Target, a bacterial HRDC domain protein: MLIRIVTLRFSAALDGFDDSPLAEFIKDKSVLSLREHFFIRNETPYLAVVVIFEPVLEMLSPKAGTPRRRDESWRALLGDADMPLFDSLRSWRGERCKKEGIPPYVICNNKELAKITAARPQSLSGLMQIEGFGKAKAEKYGEEILAILKHDDGIPTDR

Starting design, a 67-residue minibinder: NSSEEEEDEAEARALLDQYYSLAQQLLAAMEAGDPENAERIEELIFALVELQMQIWEEWEFDQFYIQ

Folding the sequences together gives this model.
Amino acid sequence: MLIRIVTLRFSAALDGFDDSPLAEFIKDKSVLSLREHFFIRNETPYLAVVVIFEPVLEMLSPKAGTPRRRDESWRALLGDADMPLFDSLRSWRGERCKKEGIPPYVICNNKELAKITAARPQSLSGLMQIEGFGKAKAEKYGEEILAILKHDDGIPTDR
Amino acid sequence: NSSEEEEDEAEARALLDQYYSLAQQLLAAMEAGDPENAERIEELIFALVELQMQIWEEWEFDQFYIQ
């Protein structure tokens, strides 16, 4: 028996919750139960769907498999010299999501942060050109992100 | 290198153990059905969502080949 929480964010375009992430997750699983938990954070509605399921074919323990670090795709966007800035942005996201009581990916995912780190936009309009970082995110978080980018670019590493 | 793999495996498994421990607590609280558990249920959900981010954003597990 396995559990996964799929959190759906309110979609203004649909005037409701888009359940496509849930449908995609459960498509090839044997769902035993679904439970829903509605909440509002920073005036945004969320629906946490608790999915209780089994693997489709065989009873494999969730302990199975050799773990390896994911996401060679976002790491490929960054060189070694980019890592301090990327880590600063990840640290900012961690503090910001705790303050708002929302998951970090609601702010932005690691691929979006890596694109921001590599591009180093100097304006809100530059930040909005990052794939996946639209107008709403830029209005809410953009000045904070730009301040971090400016600090790293404009300050010598003396001392 | 096999020392680094052992540390990575231990880190990932510690996160998974924590996740399933909290998941069992969530399921128990939901099965009780008491309205008094609503605040605890929400706290468990948020903790589990944060762990899911740490686990599935940074780690892959071979168990996905079942899918």

The site spans target strands carrying I3, R4, I5, H37, F39, R41 and V50, a loop from G65 to R70, and a patch around P104. The binder meets it with two helices and a looping tail. All structures and binding outcomes here are computed predictions, not measurements. Each step makes one or two swaps in the working design, the best so far.

## Step 1: E42R+L48I

Q: What does E42R+L48I do in the binder's second helix?

A: It is predicted to impair binding. Binder E42 hydrogen-bonds to target H37 and pairs with R41, while binder L48 rests on target I5. Arginine may repel R41, but the variant cannot be placed reliably, and either swap could be responsible.

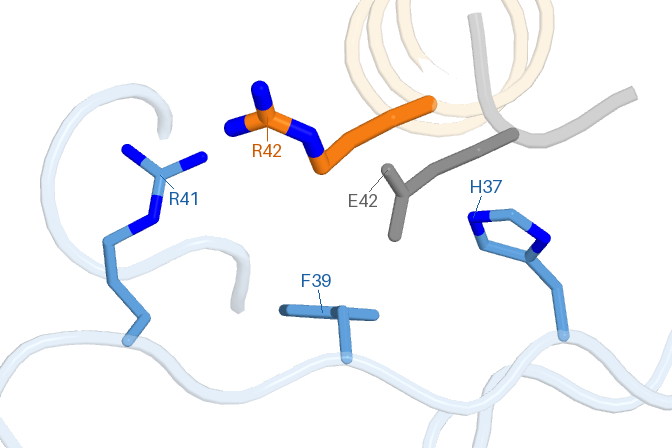
E42R, with the old side chain gray, the new one orange, and target H37, F39 and R41 blue. Throughout, dashed lines are the polar contacts of just the one model drawn; some don't hold up in repeat predictions, and the text doesn't count them.

## Step 2: E42D

Q: What if E42D shortens that acid?

A: Predicted affinity falls. Aspartate keeps the hydrogen bond to target H37 but loses the packing against it and the salt bridge to R41, and the binder shifts. Glutamate's extra reach seems to matter.

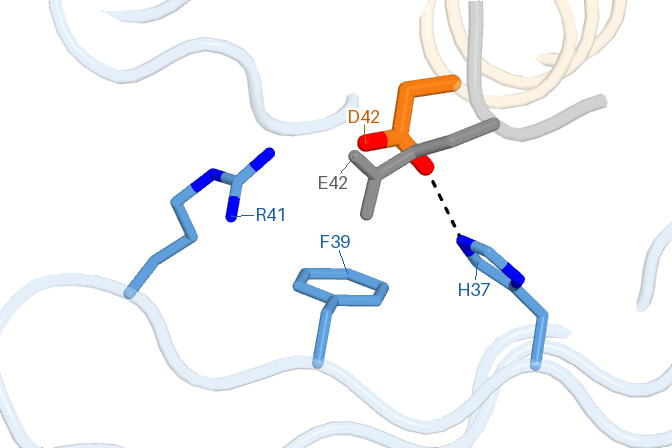
E42D beside target H37, F39 and R41.

## Step 3: M53A

Q: How does trimming the second helix with M53A play out?

A: The ranking barely moves, so methionine stays. Alanine gives up the contacts with target P104 and Y105, suggesting they contribute little in this design.

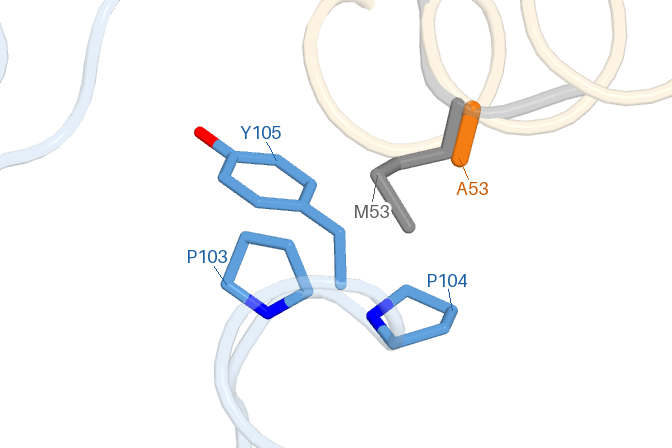
M53A near target P103, P104 and Y105.

## Step 4: E58I

Q: What comes of E58I, in the tail?

A: Predicted binding is about the same, and the swap is dropped. A backbone hydrogen bond to target R70 disappears, and the binder resettles, its E42 now lying against target F39. The rearrangement may offset the loss.

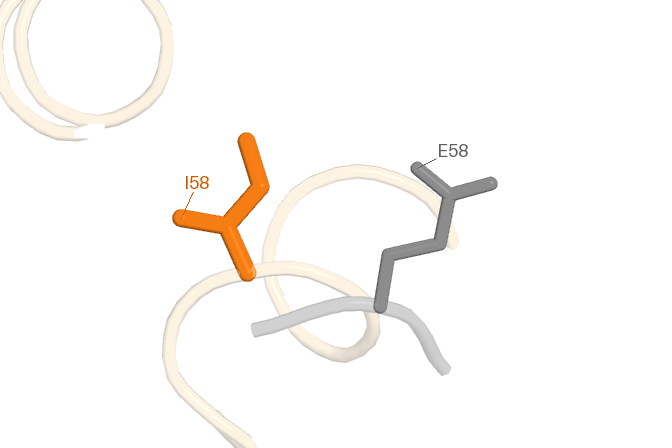
E58I, with the old binder laid onto the new pose.

## Step 5: D62M

Q: And D62M, further along the tail?

A: It ranks about level and is not kept. Aspartate touches target G65, whereas methionine lies against target R4 and M59. The binder shifts and its Y19 stops packing against target I3, so gains and losses may cancel.

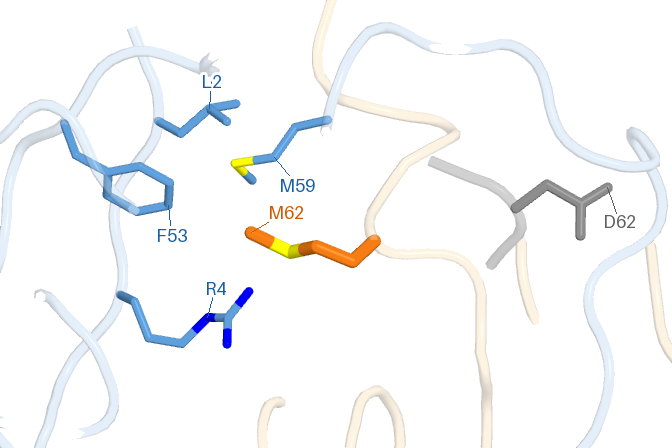
D62M near target L2, R4, F53 and M59, with the old binder laid onto the new pose.

## Step 6: F46D+E57W

Q: How does F46D+E57W, in the second helix and tail, fare?

A: It underperforms in silico. Binder position 46 loses its packing on target F39 and only grazes R41. Tryptophan trades hydrogen bonds with target N110 for contact with R93 and P104. The binder also moves, separating its E42 from target R41. The lost polar bonds may matter, but neither swap can be singled out.

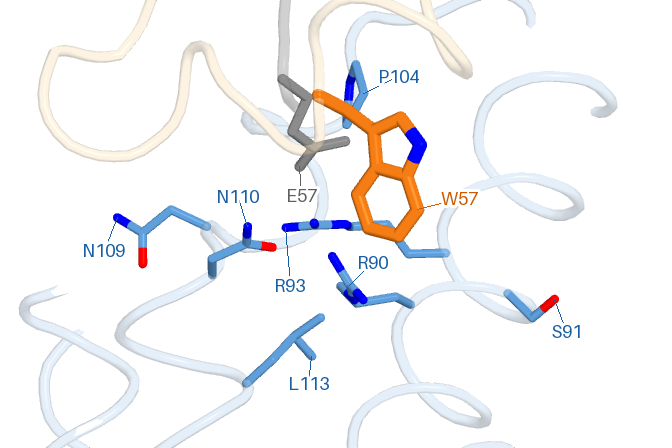
E57W among target R90, R93, P104 and N110.

## Step 7: F46E+Q52M

Q: What about F46E+Q52M, both in the second helix?

A: Predicted affinity falls sharply, leaving no dependable pose. The swaps remove a ring that covers target F39 and an amide that hydrogen-bonds to the backbone of target I5. Either loss might contribute.

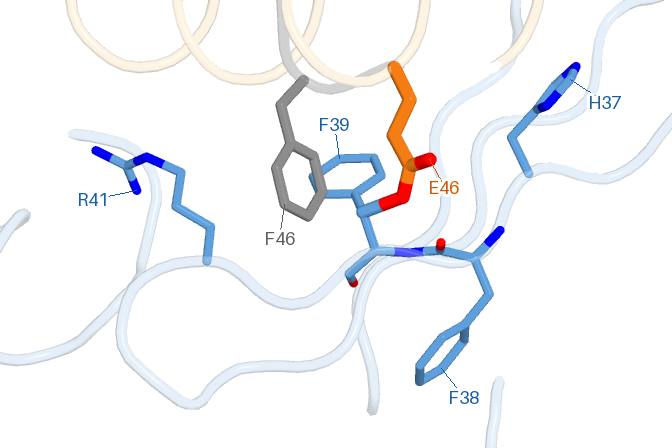
F46E beside target H37, F38, F39 and R41.

## Step 8: Q25E+Y65E

Q: What follows from adding two acids with Q25E+Y65E?

A: The pair is predicted to improve binding and enters the working design. In the binder's tail, Y65 only brushes target L60, while E65 forms a salt bridge with target R4 and packs against M59. Binder position 25, in the first helix, has no lasting contact either way. The new charge pair is the likelier explanation, though it is not tested alone.

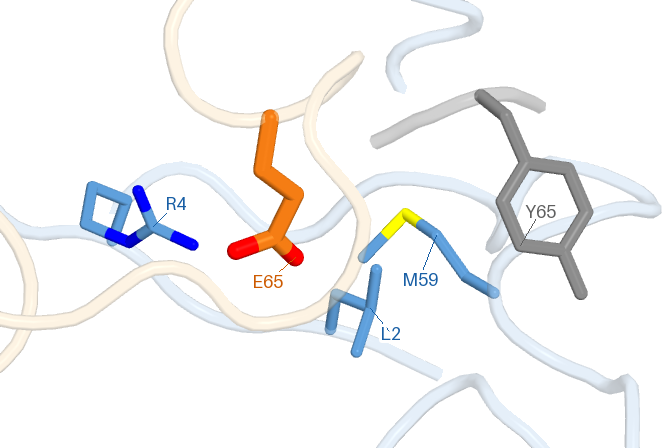
Y65E near target L2, R4 and M59, with the old binder laid onto the new pose.

## Step 9: I45H+Q52D

Q: What happens when I45H+Q52D makes the second helix more polar?

A: Predicted affinity rises, and both swaps are kept. Binder I45 lies against target I5, H37 and A48; histidine meets F39 instead. Binder D52 gives up glutamine's hydrogen bond to the target I5 backbone for a salt bridge with R4. The binder shifts, and its Y19 moves its hydrogen bond from the backbone of target I3 to that of I5. The benefit may lie in this whole rearrangement.

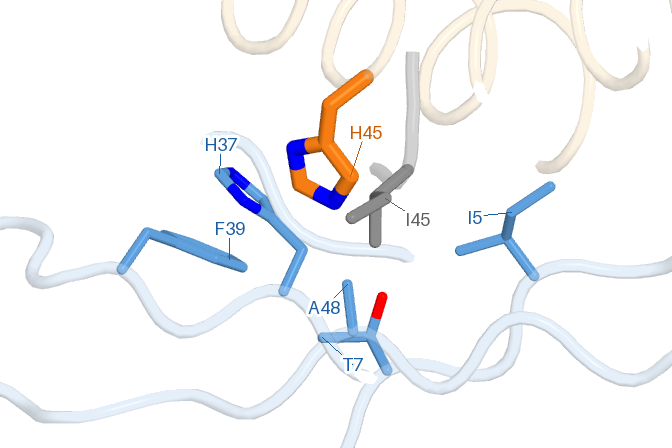
I45H among target I5, T7, H37, F39 and A48.

## Step 10: F61Y

Q: What does F61Y, adding a hydroxyl in the tail, change?

A: It is expected to help and is carried forward. Both rings rest on target R4, so the local contact does not explain the gain. Elsewhere, binder H45 gains a hydrogen bond to target T7, binder F46 leaves target F39, and binder D52 loses its bridge to target R4.

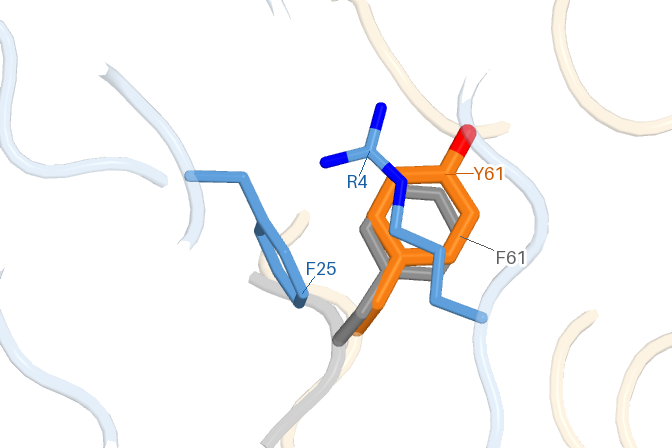
F61Y beside target R4 and F25.

## Step 11: A23I+W59D

Q: How does A23I+W59D, in the first helix and tail, compare?

A: It ranks far lower, with no trustworthy placement. Binder A23 sits against target I3, and binder W59 lies along target P67, R68 and R69. Isoleucine may crowd the first contact, or aspartate may fail to replace the broad ring at the second, despite the arginines nearby.

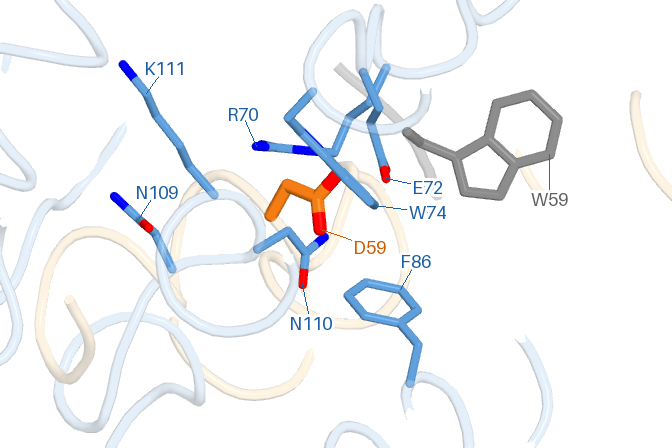
W59D laid onto the earlier pose, near target R70, W74, N109 and N110.

## Step 12: L48F

Q: What is the effect of L48F in the second helix?

A: It is predicted to impair binding severely. Leucine packs against target I5, and the larger, rigid ring may not fit there, though the variant's pose is too uncertain to confirm this.

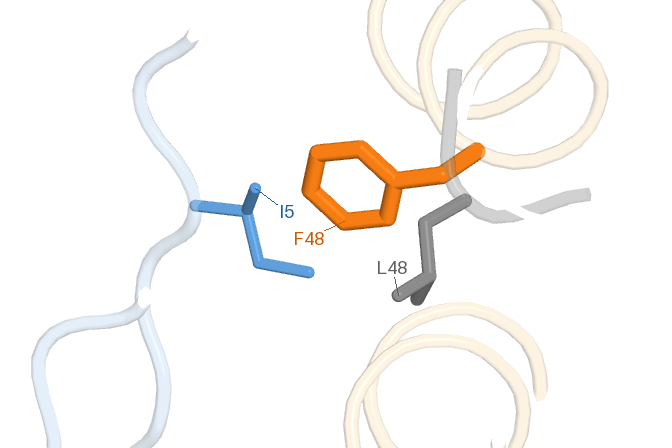
L48F beside target I5.

## Step 13: M30Q

Q: Where does M30Q, in the first helix, rank?

A: Far lower, and without a reliable pose. Methionine spreads across target R35, H37 and V50. Glutamine is similar in length, so its polarity probably suits this packing site poorly.

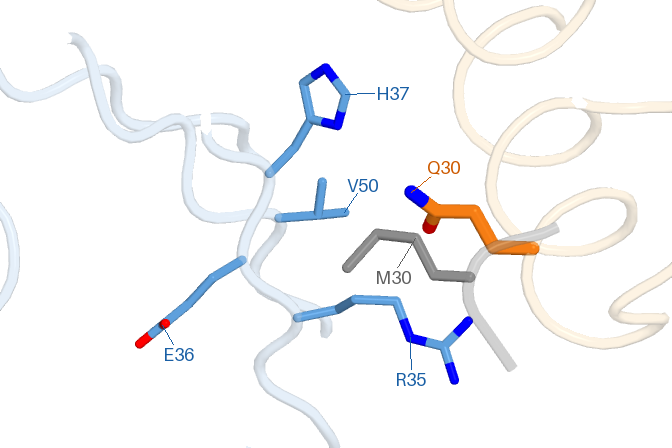
M30Q among target R35, E36, H37 and V50.

## Step 14: L16Y+Q24S

Q: What does L16Y+Q24S do in the same helix?

A: It is expected to hurt badly. Binder L16 leans on target P67, while binder Q24 scarcely reaches target I3. Tyrosine may be too bulky beside the proline, but with two swaps and no credible pose, the cause stays open.

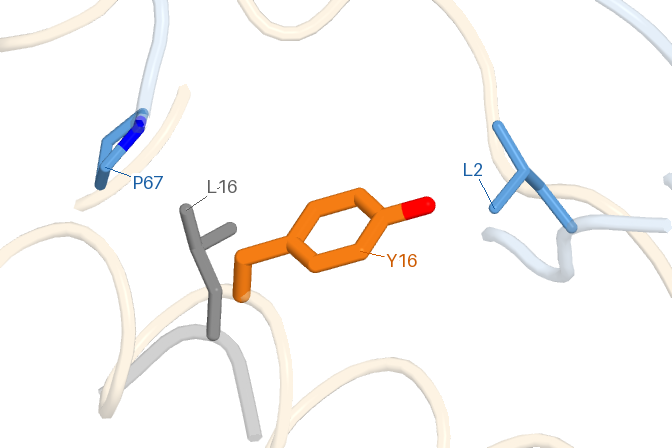
L16Y laid onto the earlier pose, near target L2 and P67.

## Step 15: F64L

Q: How does the tail take F64L?

A: Predicted affinity falls steeply, and the binder's placement becomes uncertain. Phenylalanine contacts target P55, L60 and S61. Leucine is also hydrophobic, but may lack the flat surface to span them.

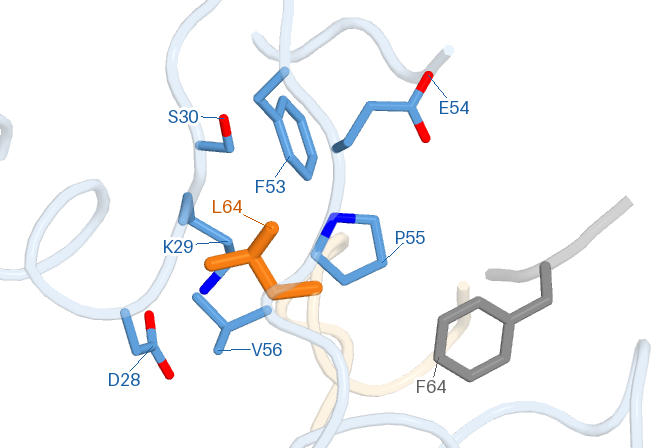
F64L laid onto the earlier pose, near target K29, F53 and P55.

## Step 16: F46D

Q: What does F46D do by itself?

A: It outperforms the working design in silico and is kept. Binder F46 by now rests on target R41, and aspartate turns that contact into a salt bridge, a plausible source of the gain. Binder A23 also picks up target I5. The same swap belongs to a losing pair in step 6, where it comes with E57W and replaces a ring that covers target F39, so its value may depend on context.

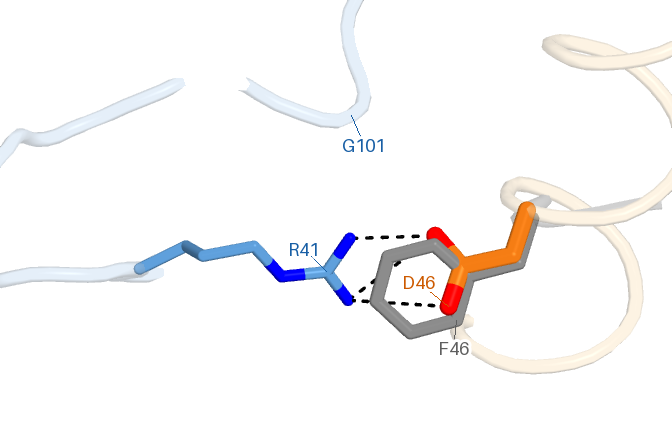
F46D beside target R41 and G101.

## The resulting design

The best design carries Q25E+I45H+F46D+Q52D+F61Y+Y65E and ranks far higher than the start, with a confidently predicted interface.

Final sequence: NSSEEEEDEAEARALLDQYYSLAQELLAAMEAGDPENAERIEELHDALVELDMQIWEEWEYDQFEIQ

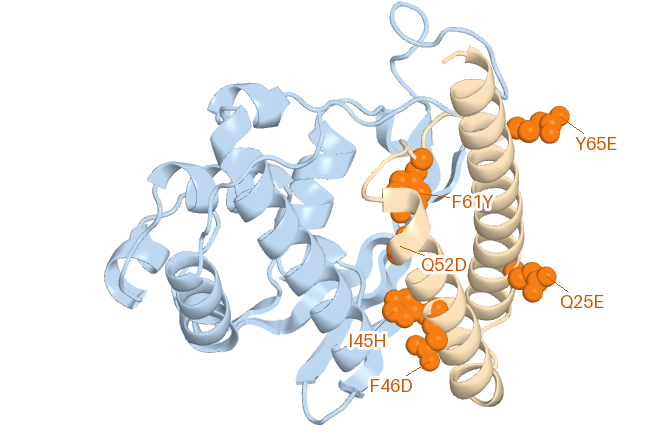
The final complex, with the target pale blue, the binder pale orange, and side chains that differ from the start as orange spheres.

## What this target wants

Along the target's strands, the predictions favor closely fitted nonpolar side chains: binder A23, L26, L27, M30 and L48 over target I3, I5 and V50. Binder Y19 and H45 add hydrogen bonds to the target's I5 backbone and T7.

Around this core, they favor acids that reach arginines, notably binder D46 at target R41 and binder E57 at target R90 and R93. Binder E65 and D52 arrive in favorable pairs, but their salt bridges to target R4 do not persist in the final model.

Toward the tail, they favor aromatic rings: binder W56 and W59 along the target's P67 to R70 loop, binder Y61 on target R4, and phenylalanine at binder position 64, although that ring has no steady contact in the final model.

They argue against a shorter acid at binder position 42 (tested only in the starting design), and strongly against glutamine at 30, phenylalanine at 48 and leucine at 64. Added bulk at binder positions 16 and 23 and the loss of W59 also look risky, though those swaps are tested only in pairs.